# Substitutions in an antibody Fv designed against PafB

The target, protein PafB from Mycobacteriales (possibly a single domain): MTPIGPAGATTVPAGVDLRSIVAQKVTEVPTGEQATVWVAEGRATALRRAGRSAGPRQLGGRDGEVIELEIRSSDRLAREITGYGADAIVLQPGSLRDDVLARLRAQAGALA

The starting antibody Fv: VH: EVQLVESGGGVVQPGGSLRLSCAASGFTFDSFRMSWIRQAPGKGLEWVSGITGSGDLIYYRDSVKGRFTISRDNSRKTLYLQMNSLRAEDTAVYYCARNGWLGGVRIYFAYWGQGTTVTVSS VL: DIVMTQTPLSLPVTPGEPASISCRSNQDQSDSDGNSYVEWYLQKPGQSPRLLIYKDSKRFSGVPDRFSGSGAGTDFTLRISRVEAEDVGVYYCMQESVTQDTFGQGTKVDIK

The site is mostly strand and loop, including target residues Gly32 to Gln34, Arg52 to Arg57, Val66 to Glu70 and Leu91 to Pro93. The heavy chain makes most of the starting contacts.

All structures and binding outcomes here are computational estimates, and none has been measured. Numbering is sequential along each chain. Each variant is compared with the template, the best design up to that point.

## Heavy-chain p.Ser31Gly

What happens when this CDR-H1 serine loses its side chain?

The variant is less likely to bind, by the model. Heavy-chain Ser31 rests against target Glu33 and shares a backbone hydrogen bond with target Gln34. With glycine there is no reliable pose, perhaps because added flexibility loosens that pairing.

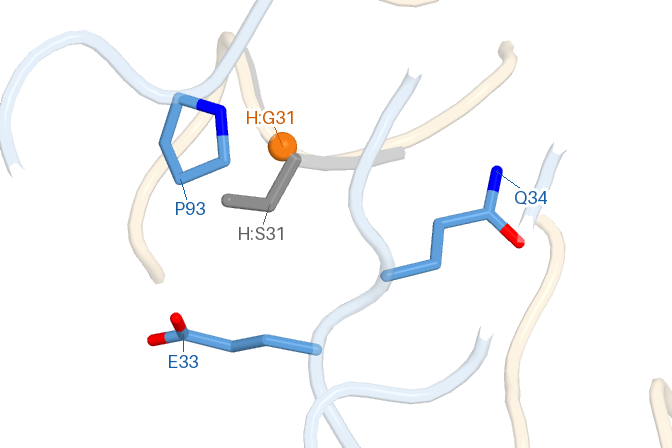
Heavy-chain p.Ser31Gly, overlaid on the template's pose near target Glu33, Gln34 and Pro93, with the old side chain gray, the new orange and the target blue. Each close-up shows one of several predicted models, with close polar atoms joined by dashes; the text counts only contacts that most of the models share.

## Heavy-chain p.Gly103Ala

How does a methyl group at this CDR-H3 position fare?

The prediction is essentially unchanged, and the template stays. Alanine keeps glycine's backbone hydrogen bond to target Glu70, so the methyl seems merely tolerated.

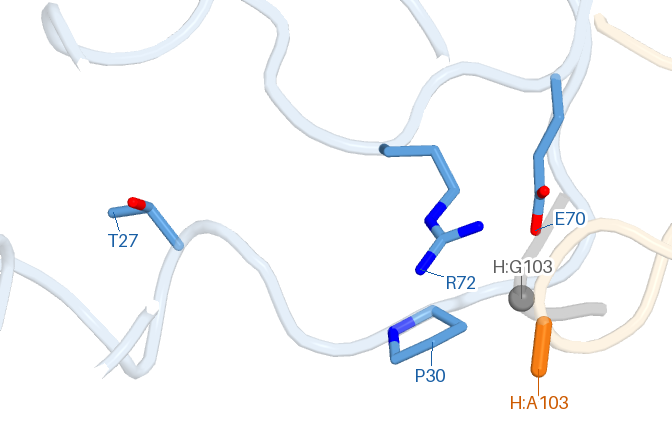
Heavy-chain p.Gly103Ala with target Pro30, Glu70 and Arg72.

## Heavy-chain p.Thr28Ser and light-chain p.Asp101Ala

What comes of shortening one residue in CDR-H1 and another in CDR-L3?

The result is a large predicted gain, and this variant becomes the template. Heavy-chain Ser28 still touches target Glu33 but lacks threonine's hydrogen bond to it. Light-chain position 101 has no consistent target contact before or after.

Elsewhere, light-chain Val98 now meets target Arg52 and Ala54, and heavy-chain Asp56 meets target Leu91. The loops may settle differently, but neither substitution can be credited alone.

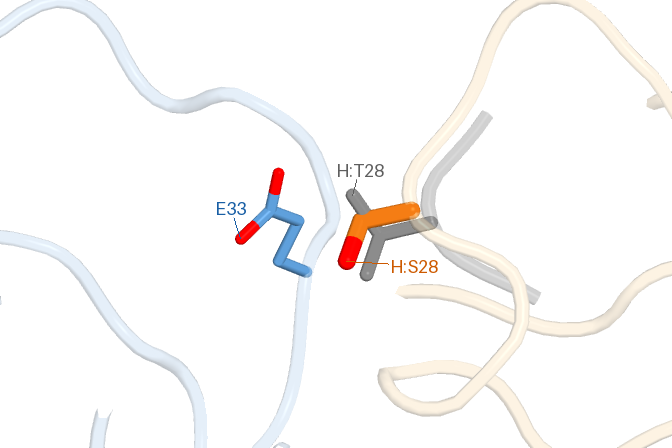
Heavy-chain p.Thr28Ser with target Glu33.

## Heavy-chain p.Arg33Lys

What if lysine supplies this positive charge in CDR-H1?

The variant badly underperforms in silico. Heavy-chain Arg33 forms a salt bridge with target Glu68, despite lying near the positive target Arg52. With lysine, no dependable pose emerges, suggesting that arginine's reach and broad hydrogen-bonding tip matter beyond its charge.

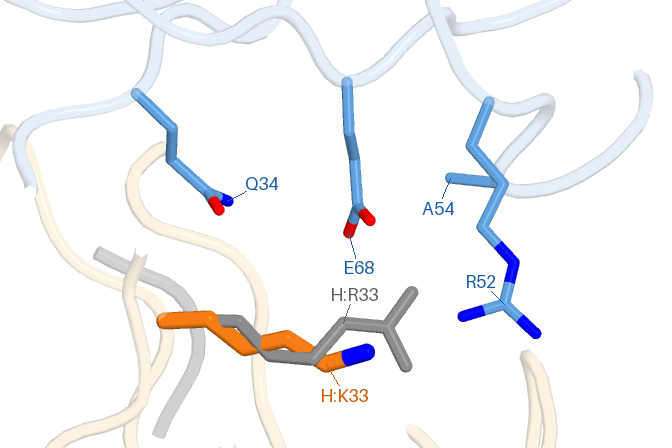
Heavy-chain p.Arg33Lys with target Gln34, Arg52 and Glu68.

## Heavy-chain p.Asp56Asn and p.Gly104Asn

How does the Fv respond to an asparagine in both CDR-H2 and CDR-H3?

It is far less likely to bind, by the model, and its placement becomes uncertain. In the template, heavy-chain Asp56 makes a salt bridge with target Arg57 and touches target Leu91, while the heavy-chain Gly104 backbone hydrogen-bonds to target Glu70. Neutralizing the aspartate or crowding the glycine position could each be responsible.

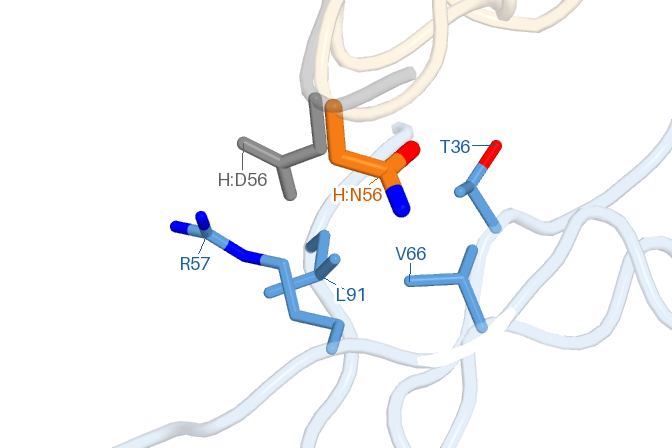
Heavy-chain p.Asp56Asn, overlaid on the template's pose near target Arg57, Val66 and Leu91.

## Heavy-chain p.Leu57Tyr

What does an aromatic ring do at this CDR-H2 position?

It brings a predicted loss. Tyrosine keeps leucine's contacts with target Ala54, Gly55 and Val66 and adds hydrogen bonds to the backbone of target Gly55 and Pro56. However, heavy-chain Ser54 loses target Gln92, and heavy-chain Asp56 loses target Leu91. The ring may gain its bonds by displacing its neighbors.

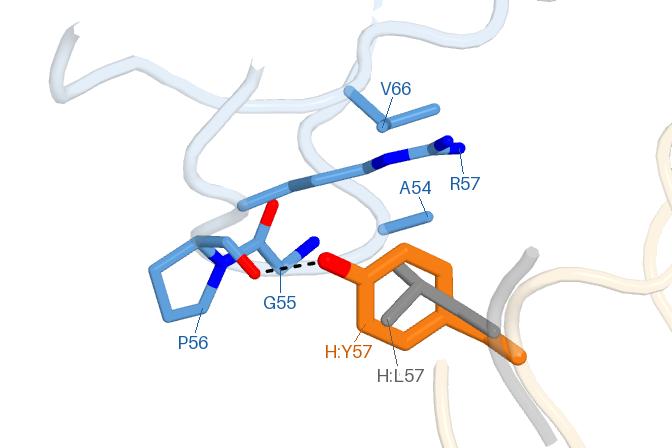
Heavy-chain p.Leu57Tyr with target Ala54, Gly55, Pro56 and Val66.

## Heavy-chain p.Thr52Ile

What follows when this CDR-H2 threonine becomes larger and nonpolar?

The variant outperforms the template in silico and replaces it. Threonine only grazes target Ala54 and Glu68, whereas isoleucine packs against both and against target Thr36. It probably fills a small gap, outweighing the contacts lost between heavy-chain Ser54 and target Thr36 and between heavy-chain Asp56 and target Leu91.

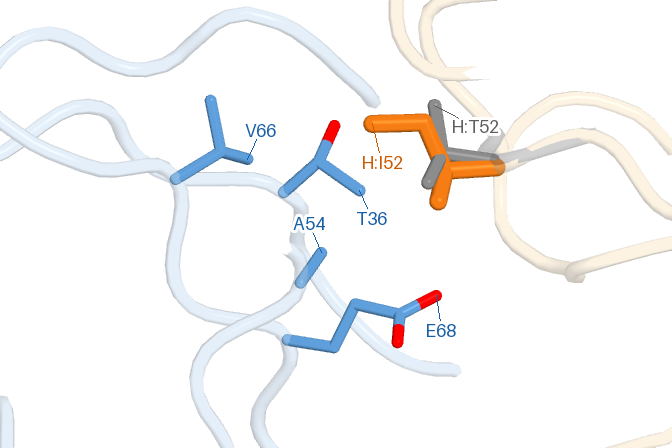
Heavy-chain p.Thr52Ile with target Thr36, Ala54 and Glu68.

## Heavy-chain p.Gly104Ser

How does a small polar side chain fare here in CDR-H3?

Binding becomes less likely, by the model. Serine keeps the backbone hydrogen bond to target Glu70 and adds a bond to target Arg72, so the contacts do not explain the decline. The loop may need glycine's backbone freedom, which would also fit the earlier asparagine variant.

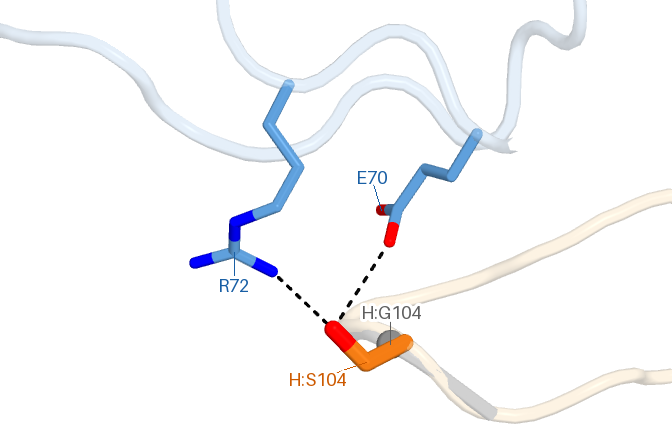
Heavy-chain p.Gly104Ser with target Glu70 and Arg72.

## Heavy-chain p.Phe32Tyr and p.Leu57Lys

What is the effect of a hydroxyl in CDR-H1 together with a charge in CDR-H2?

A large predicted loss follows, with no trustworthy pose. In the template, heavy-chain Phe32 lies against target Gly32 and Glu33, and heavy-chain Leu57 covers target Ala54, Gly55 and Val66. Either contact might resist added polarity, and the lysine could also repel target Arg57.

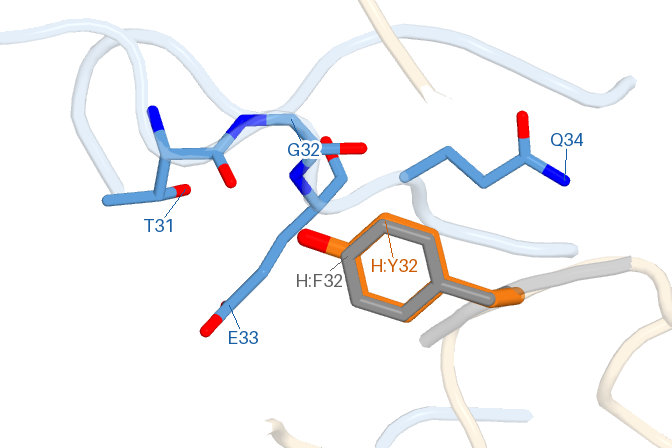
Heavy-chain p.Phe32Tyr, overlaid on the template's pose near target Thr31, Gly32 and Glu33.

## Heavy-chain p.Ile52Tyr

What happens when this CDR-H2 side chain grows again?

The variant underperforms in silico by a wide margin. Tyrosine retains isoleucine's contacts with target Thr36, Ala54 and Glu68 and adds a hydrogen bond to the glutamate. Despite small gains elsewhere, heavy-chain Ser54, Asp56 and Leu57 lose packing against target Leu91, Arg57 and Ala54, respectively. A space that threonine underfills and isoleucine suits seems too small for tyrosine.

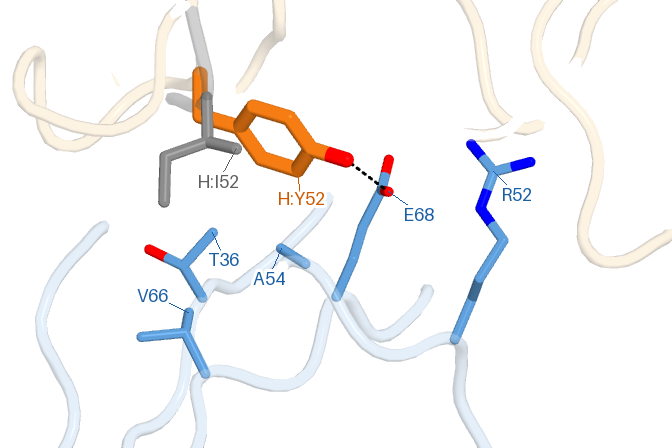
Heavy-chain p.Ile52Tyr with target Thr36, Ala54, Val66 and Glu68.

## Heavy-chain p.Ser31His and p.Gly100Glu

How do larger polar residues in CDR-H1 and CDR-H3 perform together?

They produce a steep predicted loss. Heavy-chain His31 keeps serine's contacts, adds a hydrogen bond to target Glu33 and reaches target Pro93. Heavy-chain Glu100 only brushes target Gln34, where glycine brushed both it and target Gly32.

Meanwhile, heavy-chain Trp101 loses its hydrogen bond to target Gln34, and heavy-chain Ile52 loses target Glu68. Crowding around the glutamine is plausible, though either substitution could cause it.

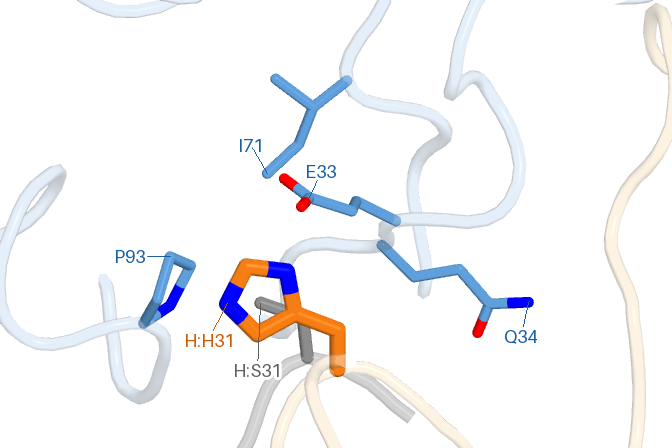
Heavy-chain p.Ser31His with target Glu33, Gln34 and Pro93.

## Heavy-chain p.Phe32Leu and p.Trp101Arg

What results from replacing an aromatic residue in both CDR-H1 and CDR-H3?

By the model, the variant is much less likely to bind. Heavy-chain Leu32 touches target Gln34 instead of target Gly32 and Glu33. Heavy-chain Arg101 retains tryptophan's hydrogen bond to target Gln34 and contact with target Glu70, but loses the backbone bond to target Gly32 and packing against target Gln34 and Leu69.

The pose shifts, and heavy-chain Ser31 loses its backbone-to-backbone pairing with target Gln34. The rings probably help seat the Fv, though their roles cannot be separated here.

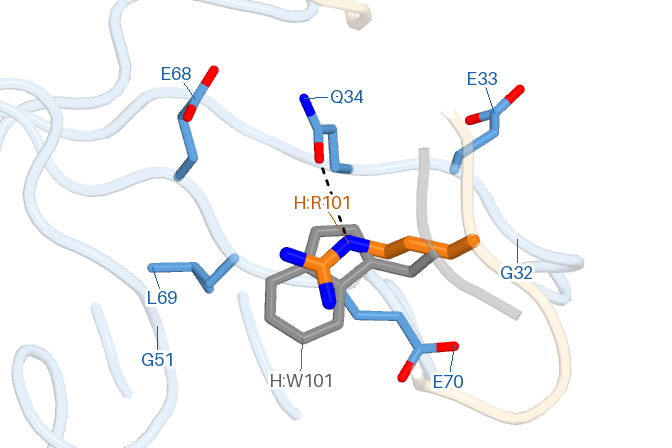
Heavy-chain p.Trp101Arg with target Gly32, Gln34, Leu69 and Glu70.

## Heavy-chain p.Arg106Thr

What if the CDR-H3 arginine beside target Arg52 becomes neutral?

The variant underperforms in silico. Threonine still touches target Arg52 and removes the close pairing of like charges, but heavy-chain Ile52 loses contact with target Glu68. Arginine's long side chain may contribute more than the repulsion costs.

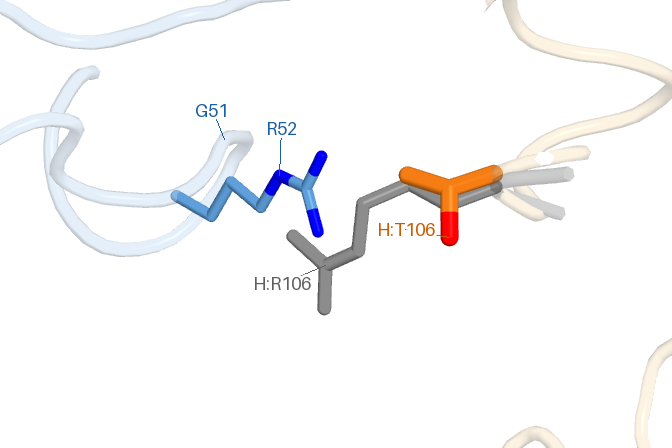
Heavy-chain p.Arg106Thr with target Gly51 and Arg52.

## Heavy-chain p.Gly53Ala

What does a methyl group do at this CDR-H2 position?

It yields a large predicted gain, and the variant becomes the template. Glycine scarcely reaches target Thr36 and Gln92, while alanine packs against that glutamine. Heavy-chain Arg98 and Asn99 gain hydrogen bonds to target Thr31 and Gln34, respectively, heavy-chain Trp101 reaches target Glu68, and heavy-chain Arg33 no longer crowds target Arg52.

Heavy-chain Asp30 gives up target Gln92, and heavy-chain Ile52 gives up target Thr36. The methyl may steady the loop and adjust the wider fit.

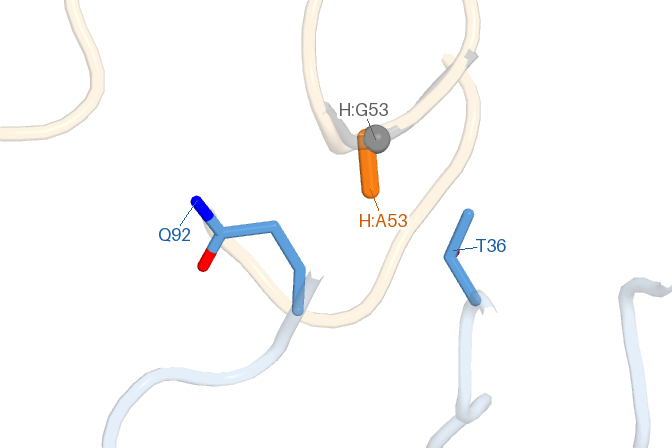
Heavy-chain p.Gly53Ala near target Thr36 and Gln92, with the previous binder overlaid on the new pose.

## The resulting design

The best design carries heavy-chain p.Thr28Ser, p.Thr52Ile and p.Gly53Ala with light-chain p.Asp101Ala. It far outperforms the starting Fv in silico, and its interface is predicted with confidence.

Its sequence: VH: EVQLVESGGGVVQPGGSLRLSCAASGFSFDSFRMSWIRQAPGKGLEWVSGIIASGDLIYYRDSVKGRFTISRDNSRKTLYLQMNSLRAEDTAVYYCARNGWLGGVRIYFAYWGQGTTVTVSS VL: DIVMTQTPLSLPVTPGEPASISCRSNQDQSDSDGNSYVEWYLQKPGQSPRLLIYKDSKRFSGVPDRFSGSGAGTDFTLRISRVEAEDVGVYYCMQESVTQATFGQGTKVDIK

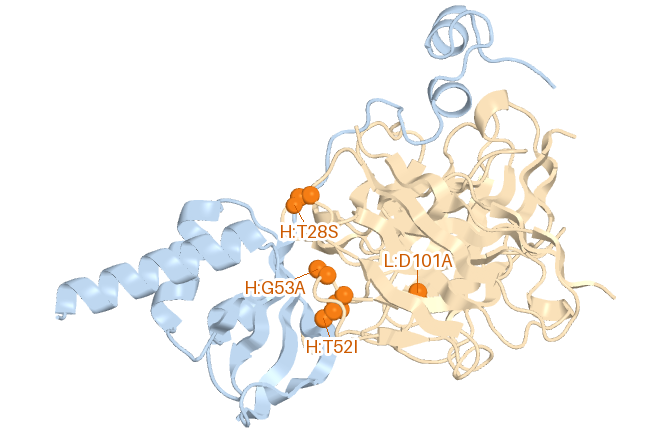
The final complex, with the target pale blue, the binder pale orange and the substituted side chains as orange spheres.

## What this target wants

The predictions favor keeping heavy-chain Ser31, Phe32 and Trp101 along target Gly32 to Gln34, preserving backbone pairing and aromatic packing. They also favor matched charges: heavy-chain Arg33 and Arg106 with target Glu68, heavy-chain Asp56 with target Arg57, and light-chain Asp31 and Glu96 with target Arg52. Support for the two aromatics and heavy-chain Asp56 comes from paired substitutions, and the light-chain salt bridges are untested.

In the heavy chain, the model prefers modest nonpolar side chains in CDR-H2 (Ile52, Ala53 and Leu57) and glycine at position 104. It disfavors tyrosine at 52 or 57, lysine at 33 and glycine at 31. Avoid adding a side chain just for an extra hydrogen bond, since several variants gain one and still show a predicted loss.